# Fitting a minibinder to an HxlR-family regulator

How can one small protein satisfy a surface that is both charged and greasy? This site, on an HxlR-family transcriptional regulator from Bacteroidota, sets positively charged arginines beside nonpolar prolines, valines and leucines. A binder must cover the nonpolar groups without leaving buried charges unpartnered.

The target sequence: MYERKIIPNLNCGLDLIGEVLFGKWKIRLLWFINQGHQRPSELQRKIPDASRRVLNIQLKELEEHELVTRKIFPVVPPKVEYSLTEFGKTLIPVIAQLGHWGDENEAHLRDVILRQLVNPD

The starting minibinder, 69 residues long: MSEEEIERLFRKFKRKVERYYKDNPEILRRLDEFMNSIEEYTQEALDQMYDFMWIYLSEEFTEEFEKRI

Predicted structure:
Amino acid sequence: MYERKIIPNLNCGLDLIGEVLFGKWKIRLLWFINQGHQRPSELQRKIPDASRRVLNIQLKELEEHELVTRKIFPVVPPKVEYSLTEFGKTLIPVIAQLGHWGDENEAHLRDVILRQLVNPD
Amino acid sequence: MSEEEIERLFRKFKRKVERYYKDNPEILRRLDEFMNSIEEYTQEALDQMYDFMWIYLSEEFTEEFEKRI
Repeated sequence: MYERKIIPNLNCGLDLIGEVLFGKWKIRLLWFINQGHQRPSELQRKIPDASRRVLNIQLKELEEHELVTRKIFPVVPPKVEYSLTEFGKTLIPVIAQLGHWGDENEAHLRDVILRQLVNPD
Repeated sequence: MSEEEIERLFRKFKRKVERYYKDNPEILRRLDEFMNSIEEYTQEALDQMYDFMWIYLSEEFTEEFEKRI
């Protein structure tokens, strides 16, 4: 019988937000959806380094955490759009602050990240 | 992609879906409706193919199909 491998730590707000934003592309997905990129093809073009499977998984997780909704239009050709929920919209100012911090520290962060790429070998 | 390359990709897509989903009449019906709706083989048509795969087709099929383009 299968058992769950890890029980998430839910003791504080940082643990909680860690659970919902866990995933390499989730912050970018939320941001691009907020900017009006709602179709999976549009999101894939915005995040070309992500595999389709990974984007699908992470969008499903965002949906399960009630941050986005998915609407499939009953039309031909088929159309699907993701949107932020009202709850998901409340997270956008927080993501913007992370982006601002990244912008303010761009030179240092580029240096640290690029050193990591050279050294892993 | 040129219009000709996109049209060839659509013909390949149709064959692959029909083979993979031969025992699934609902997917085959939706494929037929989709293929008949294509008026021009443009970037928008490619986006529509992507959405069709996203909505209806398995990740296993989609990964295999995308490896070959």

Every structure and every shift in binding here comes from computation, not experiment. Each design is compared with the parent sequence, the best so far, and all changes are made in the binder.

## Asp47Ala + Ser58Pro

Problem: Would Asp47Ala + Ser58Pro hurt the binder's grip on the target?

Solution: No, the predicted grip improves, and this becomes the parent sequence. In the binder's third helix, Ala47 gives up aspartate's salt bridge to target Arg45. In the following loop, Pro58 and Leu57 gain backbone hydrogen bonds to target Arg52. Proline may steady that loop, though neither change is tested alone.

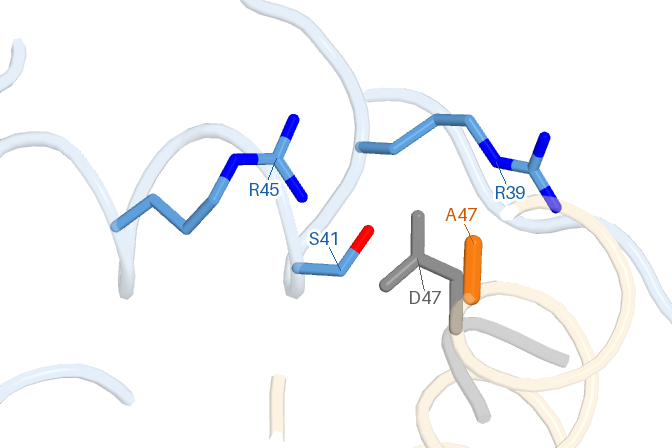
Asp47Ala beside target Arg39, Ser41 and Arg45, with the old side chain gray, the new one orange and target residues blue. Here and below, any dashes link polar atoms that lie close in one sampled model; the discussion ignores those that don't recur across predictions.

## Phe10Leu + Gln43Lys

Problem: Does the Phe10Leu + Gln43Lys variant lose affinity?

Solution: No, it gains predicted affinity, and both changes are kept. Position 10, in the first helix, has no lasting target contact either way, and position 43, in the third, still only grazes target Arg45. The contacts do not explain the gain.

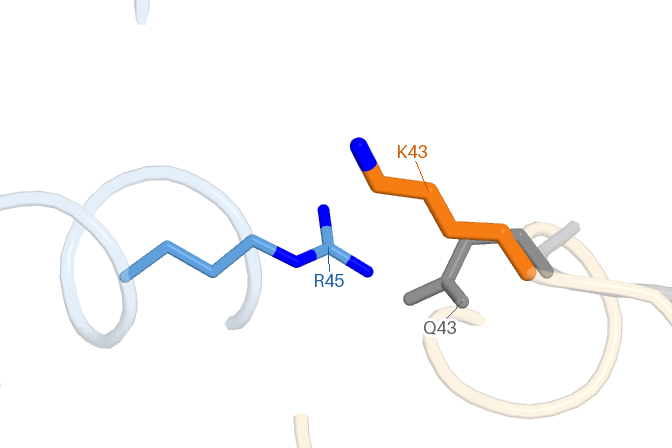
Gln43Lys near target Arg45.

## Met53Asp + Tyr56Leu

Problem: Is Met53Asp + Tyr56Leu likely to strengthen binding?

Solution: No, predicted binding is far weaker, with no reliable placement on the target. In the parent sequence, Met53 hydrogen-bonds through its backbone to target Arg52, while Tyr56 brushes target Pro78. Aspartate retains that backbone but favors helices less, so the binder's own shape may suffer.

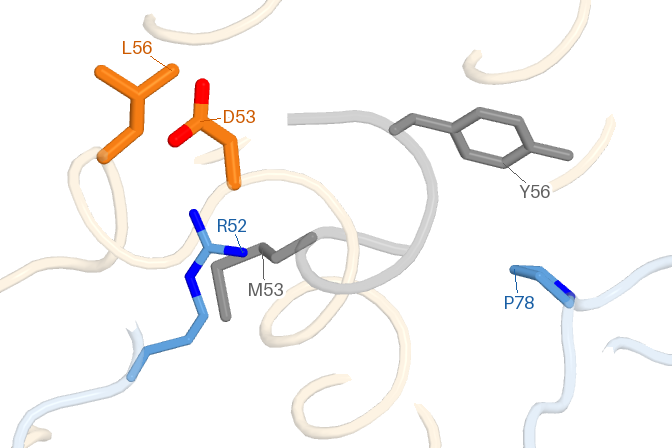
Met53Asp + Tyr56Leu laid onto the parent's pose, near target Arg52 and Pro78.

## Asp51Val + Met53Ala

Problem: After Asp51Val + Met53Ala, does the binder bind more or less avidly?

Solution: Far less avidly, the prediction suggests, and its position becomes uncertain. Asp51, in the third helix, forms a salt bridge with target Arg39 and rests against target Val80. Valine cannot pair with a charge, but the shortening of Met53 may also contribute.

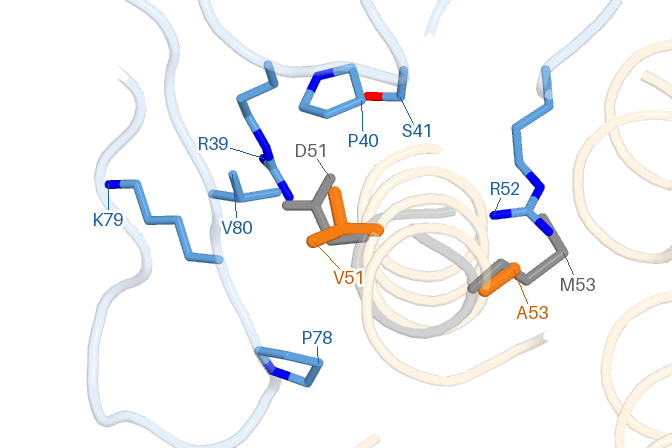
Asp51Val + Met53Ala laid onto the parent's pose, near target Arg39, Arg52 and Val80.

## Gln48Ile + Tyr50Asp + Met53Asp + Ile69Tyr

Problem: Would Gln48Ile + Tyr50Asp + Met53Asp + Ile69Tyr hurt the grip?

Solution: Yes, severely in the model, which finds no dependable docking. All four original residues touch the target: Gln48 at Pro77, Met53 at Arg52, Ile69 at Ser41 and Arg45, and Tyr50 across Pro40, Ser41, Gln44 and Arg52. Aspartate cannot cover the area of tyrosine's ring, though the blame cannot be divided.

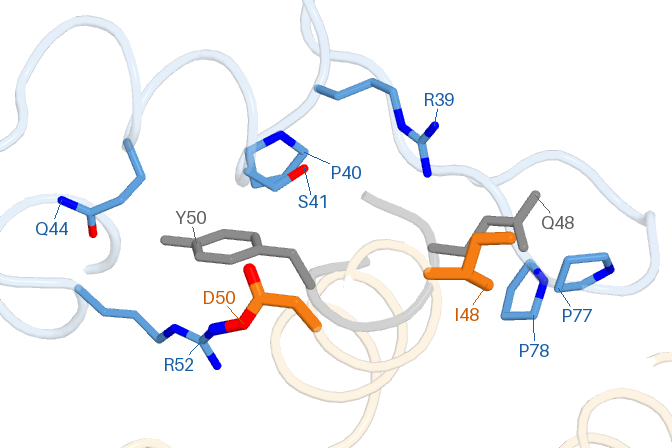
Tyr50Asp and Gln48Ile near target Pro40, Gln44, Arg52 and Pro77.

## Asp51Gln

Problem: Does the Asp51Gln variant lose affinity?

Solution: Yes, predicted affinity collapses, and no convincing complex emerges. Glutamine can still hydrogen-bond, but it is longer and uncharged, so it cannot reproduce the salt bridge to target Arg39. This lone change suggests a need for a short, acidic side chain, which also fits the valine result.

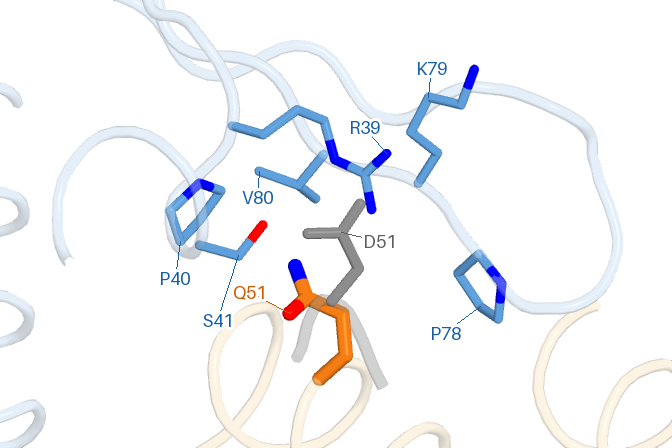
Asp51Gln near target Arg39, Ser41 and Val80.

## Ser37Asn + Ala47Phe + Tyr50Phe + Pro58Ala

Problem: Is Ser37Asn + Ala47Phe + Tyr50Phe + Pro58Ala likely to strengthen binding?

Solution: No, modelled binding weakens. The binder shifts, bringing its first helix against target Pro77 and Pro78. Phe50 holds none of tyrosine's contacts, including the hydrogen bond to target Gln44. Asn37 drifts clear, Phe47 only skims target Arg39, and Ala58 meets target Asn56. The missing hydroxyl is one plausible cause among several.

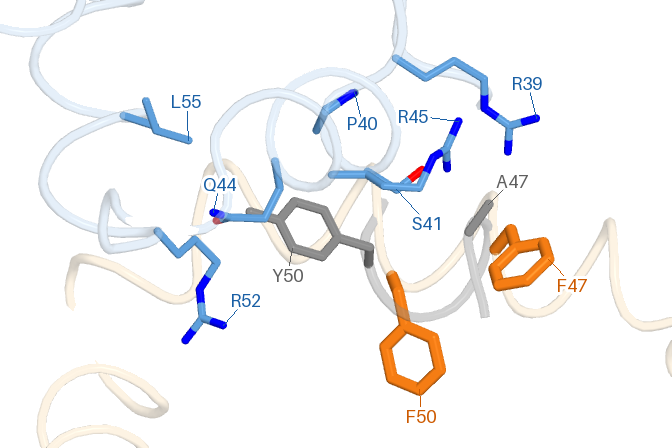
Tyr50Phe and Ala47Phe near target Arg39, Ser41, Gln44 and Arg52.

## Phe34Trp + Ile55Thr

Problem: After Phe34Trp + Ile55Thr, does the binder bind more or less avidly?

Solution: Less avidly, by prediction. In the second helix, Trp34 keeps target Pro77 but lets go of Pro78. In the third, Thr55 trades target Ile72 and Val80 for Pro78, and binder Asp51 also leaves Val80. Small, polar threonine probably covers those nonpolar strand residues poorly.

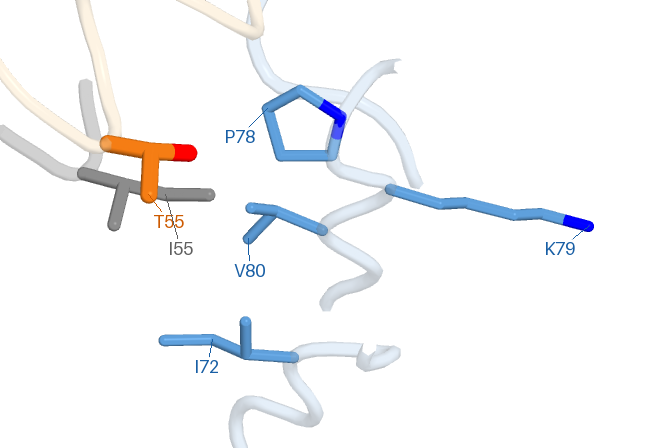
Ile55Thr near target Ile72, Pro78 and Val80.

## Glu44Gln + Ala47Val + Tyr50Phe + Met53Phe

Problem: Would Glu44Gln + Ala47Val + Tyr50Phe + Met53Phe hurt the grip?

Solution: Yes, the computed grip is far weaker, with no trustworthy arrangement. These third-helix changes remove the charge that pairs Glu44 with target Arg39 and the hydroxyl of Tyr50, while adding bulk at 47 and 53. Any of them could matter.

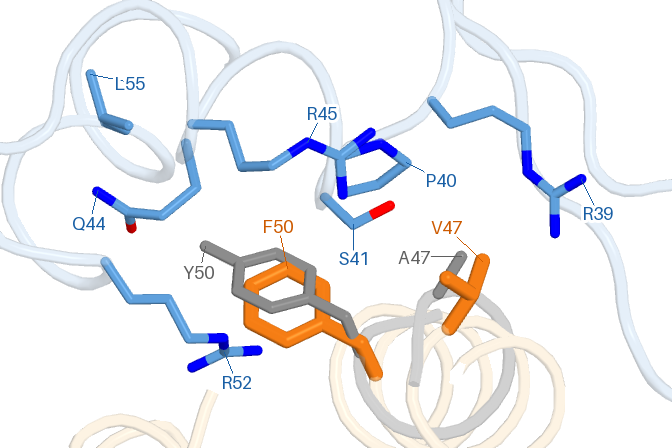
Tyr50Phe and Ala47Val near target Arg39, Ser41, Gln44 and Arg45.

## Glu33Asp + Phe34His + Glu63Asp + Arg68Tyr

Problem: Does the Glu33Asp + Phe34His + Glu63Asp + Arg68Tyr variant lose affinity?

Solution: No, it is expected to gain affinity, and all four carry forward. Asp33 keeps target Val76, His34 keeps Pro77 but not Pro78, and Tyr68, like the arginine, makes no steady contact. In the loop, Asp63 forms a salt bridge with target Arg52 that glutamate lacked, while Phe61 replaces Met53 and Leu57 as that arginine's backbone partner. The new charge pair may help, but it is not isolated.

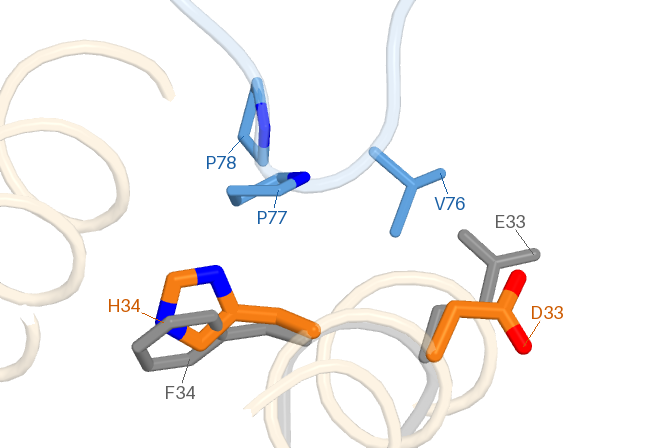
Phe34His and Glu33Asp near target Val76, Pro77 and Pro78.

## Ala47Asp + Tyr50His

Problem: Is Ala47Asp + Tyr50His likely to strengthen binding?

Solution: No, binding is predicted to fall sharply. Asp47 restores the salt bridge to target Arg45 and hydrogen-bonds to target Ser41, while binder Asp51 loses its bonds to that serine. The smaller His50 ring retains target Pro40 and Ser41 but loses Gln44 and Arg52. An added salt bridge apparently cannot offset these losses.

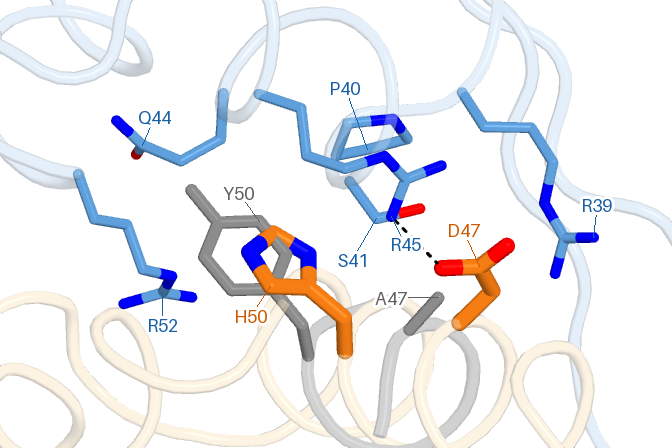
Tyr50His and Ala47Asp near target Ser41, Gln44, Arg45 and Arg52.

## Lys16Phe + Gln48Asn

Problem: After Lys16Phe + Gln48Asn, does the binder bind more or less avidly?

Solution: Much less avidly, in the model. Position 16, in the first helix, stays off the target. Where Gln48 simply leaned on target Pro77, Asn48 hydrogen-bonds to target Arg39 and the Pro77 backbone. However, the binder moves, and its Tyr50 leaves target Pro40. Local gains seem to come at the expense of the wider fit.

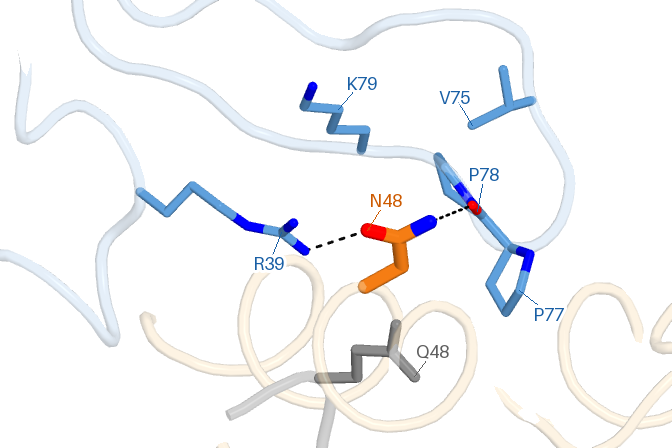
Gln48Asn near target Arg39, Pro77, Pro78 and Lys79.

## Trp54Arg + Glu59Leu

Problem: Would Trp54Arg + Glu59Leu hurt the grip?

Solution: Yes, the predicted loss is large, and the docking is unresolved. Trp54, in the third helix, nestles among target Pro40, Arg52, Leu55, Asn56 and Leu59 and hydrogen-bonds to Tyr82. Arginine would put charge into that largely nonpolar pocket. Leu59 also removes the binder loop's salt bridge to target Lys60.

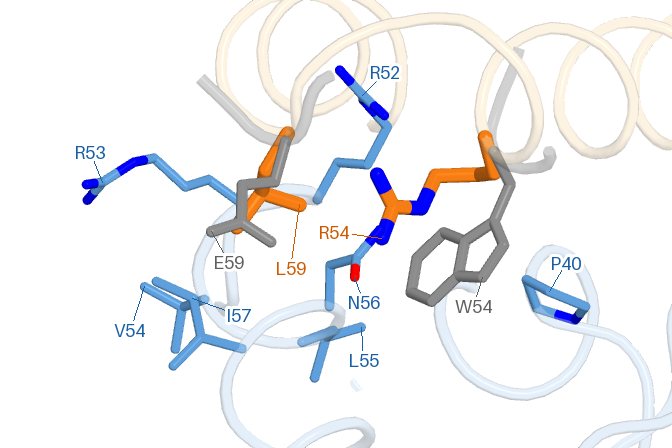
Trp54Arg + Glu59Leu laid onto the parent's pose, near target Pro40, Arg52, Leu55 and Asn56.

## Arg30Lys

Problem: Does the Arg30Lys variant lose affinity?

Solution: No, predicted affinity is roughly preserved, and the parent sequence stays. This second-helix position keeps its positive charge and has no regular target contact with either residue. Binder His34 slips off target Pro77 at little apparent cost.

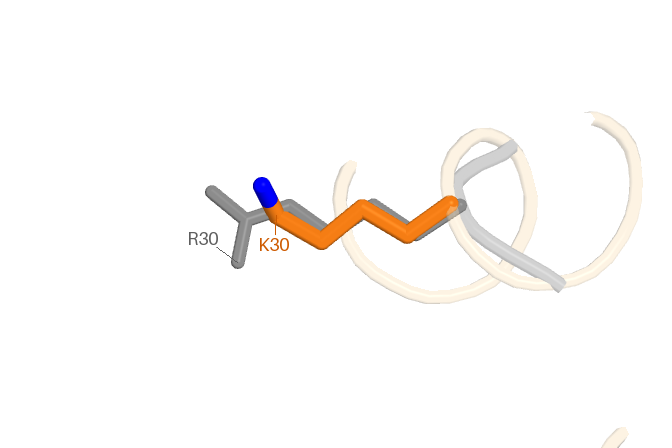
Arg30Lys, with no target residue close enough to draw.

## Gln48Arg + Phe52Asp

Problem: Is Gln48Arg + Phe52Asp likely to strengthen binding?

Solution: No, computed binding is far weaker, without a credible bound position. Binder Gln48 and Phe52, a helical turn apart, cover target Pro77 and Pro78. Proline rings favor nonpolar and aromatic neighbors, so two charged replacements probably suit them badly.

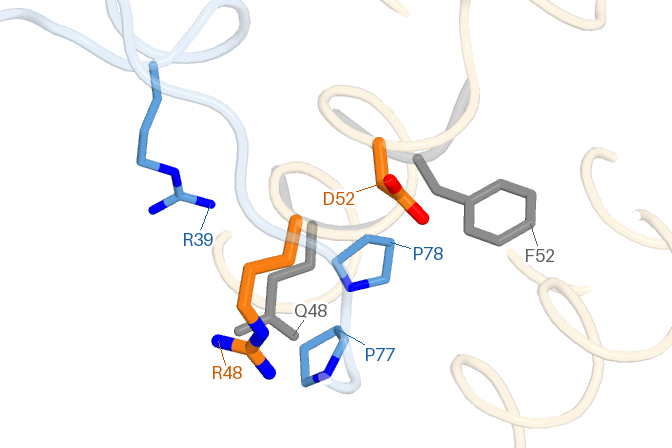
Gln48Arg + Phe52Asp laid onto the parent's pose, near target Arg39, Pro77 and Pro78.

## Glu66Arg

Problem: After Glu66Arg, does the binder bind more or less avidly?

Solution: Less avidly, the model indicates. Near the binder's end, Glu66 lies against target Gln44 and Ser51. Arginine keeps Gln44 and hydrogen-bonds to the target backbone at Pro48 and Ala50, but the loop loses its links from Glu59 to target Lys60 and from Phe61 to target Arg52. Reversing a charge beside this basic surface may unsettle the loop.

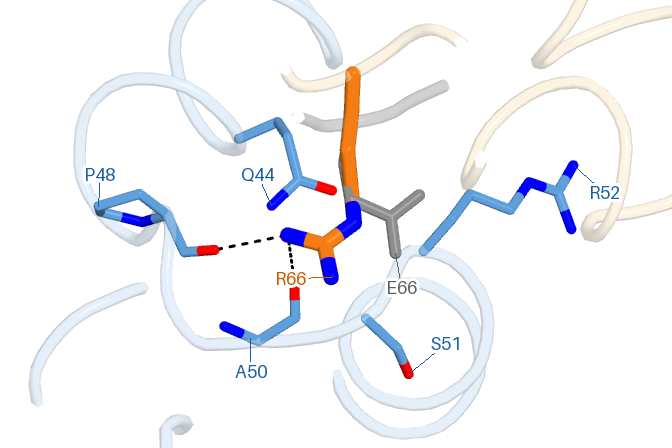
Glu66Arg near target Gln44, Pro48, Ala50 and Ser51.

## Trp54Leu

Problem: Would Trp54Leu hurt the grip?

Solution: Yes, it is predicted to weaken greatly, leaving no well-defined complex. Leucine is nonpolar, but it lacks tryptophan's breadth and the ring NH that bonds to target Tyr82. Taken with the arginine variant, this suggests that the pocket needs the indole's shape, and perhaps its hydrogen bond.

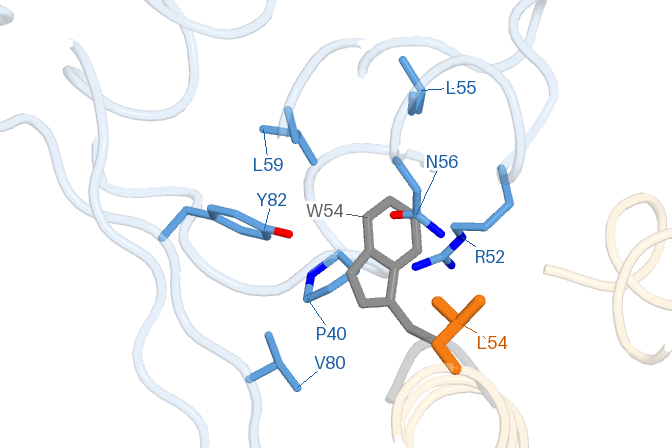
Trp54Leu among target Pro40, Leu55, Leu59 and Tyr82.

## Leu57Pro

Problem: Does the Leu57Pro variant lose affinity?

Solution: No, modelled affinity rises, and the change is kept. Leu57 only brushed target Arg52, and proline makes no lasting contact. Yet the loop rearranges: Phe61 exchanges its backbone bond for packing against target Arg52 and Arg53, and Glu66 settles against Arg52, while Glu59 releases target Asn56 and Lys60. Proline probably acts indirectly, by restricting the backbone.

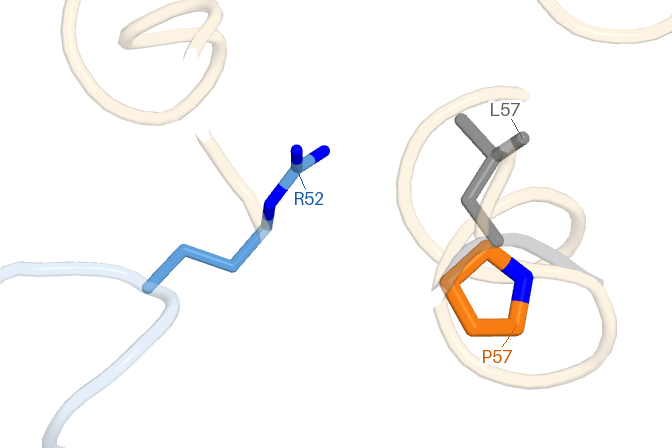
Leu57Pro near target Arg52.

## What this target wants

The best design carries Phe10Leu + Glu33Asp + Phe34His + Gln43Lys + Asp47Ala + Leu57Pro + Ser58Pro + Glu63Asp + Arg68Tyr. It has a confidently modelled interface and is predicted to bind far better than the start.

Its sequence: MSEEEIERLLRKFKRKVERYYKDNPEILRRLDDHMNSIEEYTKEALAQMYDFMWIYPPEEFTDEFEKYI

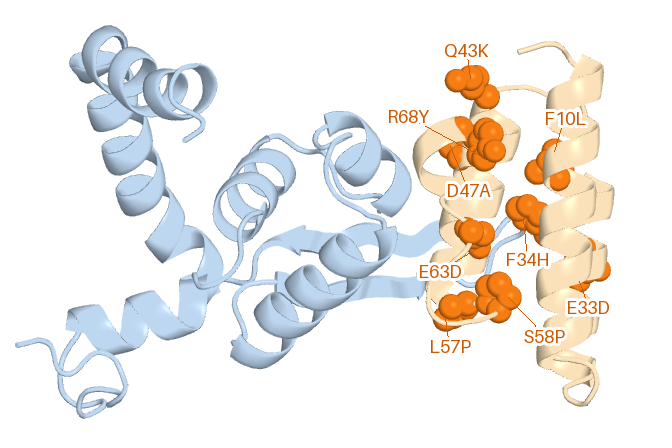
The final complex, with the target pale blue, the binder pale orange and side chains that differ from the start as orange spheres.

The predictions most clearly favor two third-helix anchors: tryptophan at 54, filling the pocket by target Leu55, Leu59 and Tyr82, and aspartate at 51, pairing with target Arg39. Combined changes also support, less directly, tyrosine at 50 against target Gln44, glutamine at 48 and phenylalanine at 52 over the target's prolines, and nonpolar isoleucine at 55 against target Ile72 and Val80.

Beyond that helix, they favor prolines at 57 and 58 and a loop that surrounds target Arg52 with aromatic Phe61 and Phe65 and acidic Asp63 and Glu66. They argue against shrinking the aromatic anchors, neutralizing Asp51, making position 66 positive or, more tentatively, replacing Met53. They also discourage adding a salt bridge or hydrogen bond at the cost of the surrounding fit.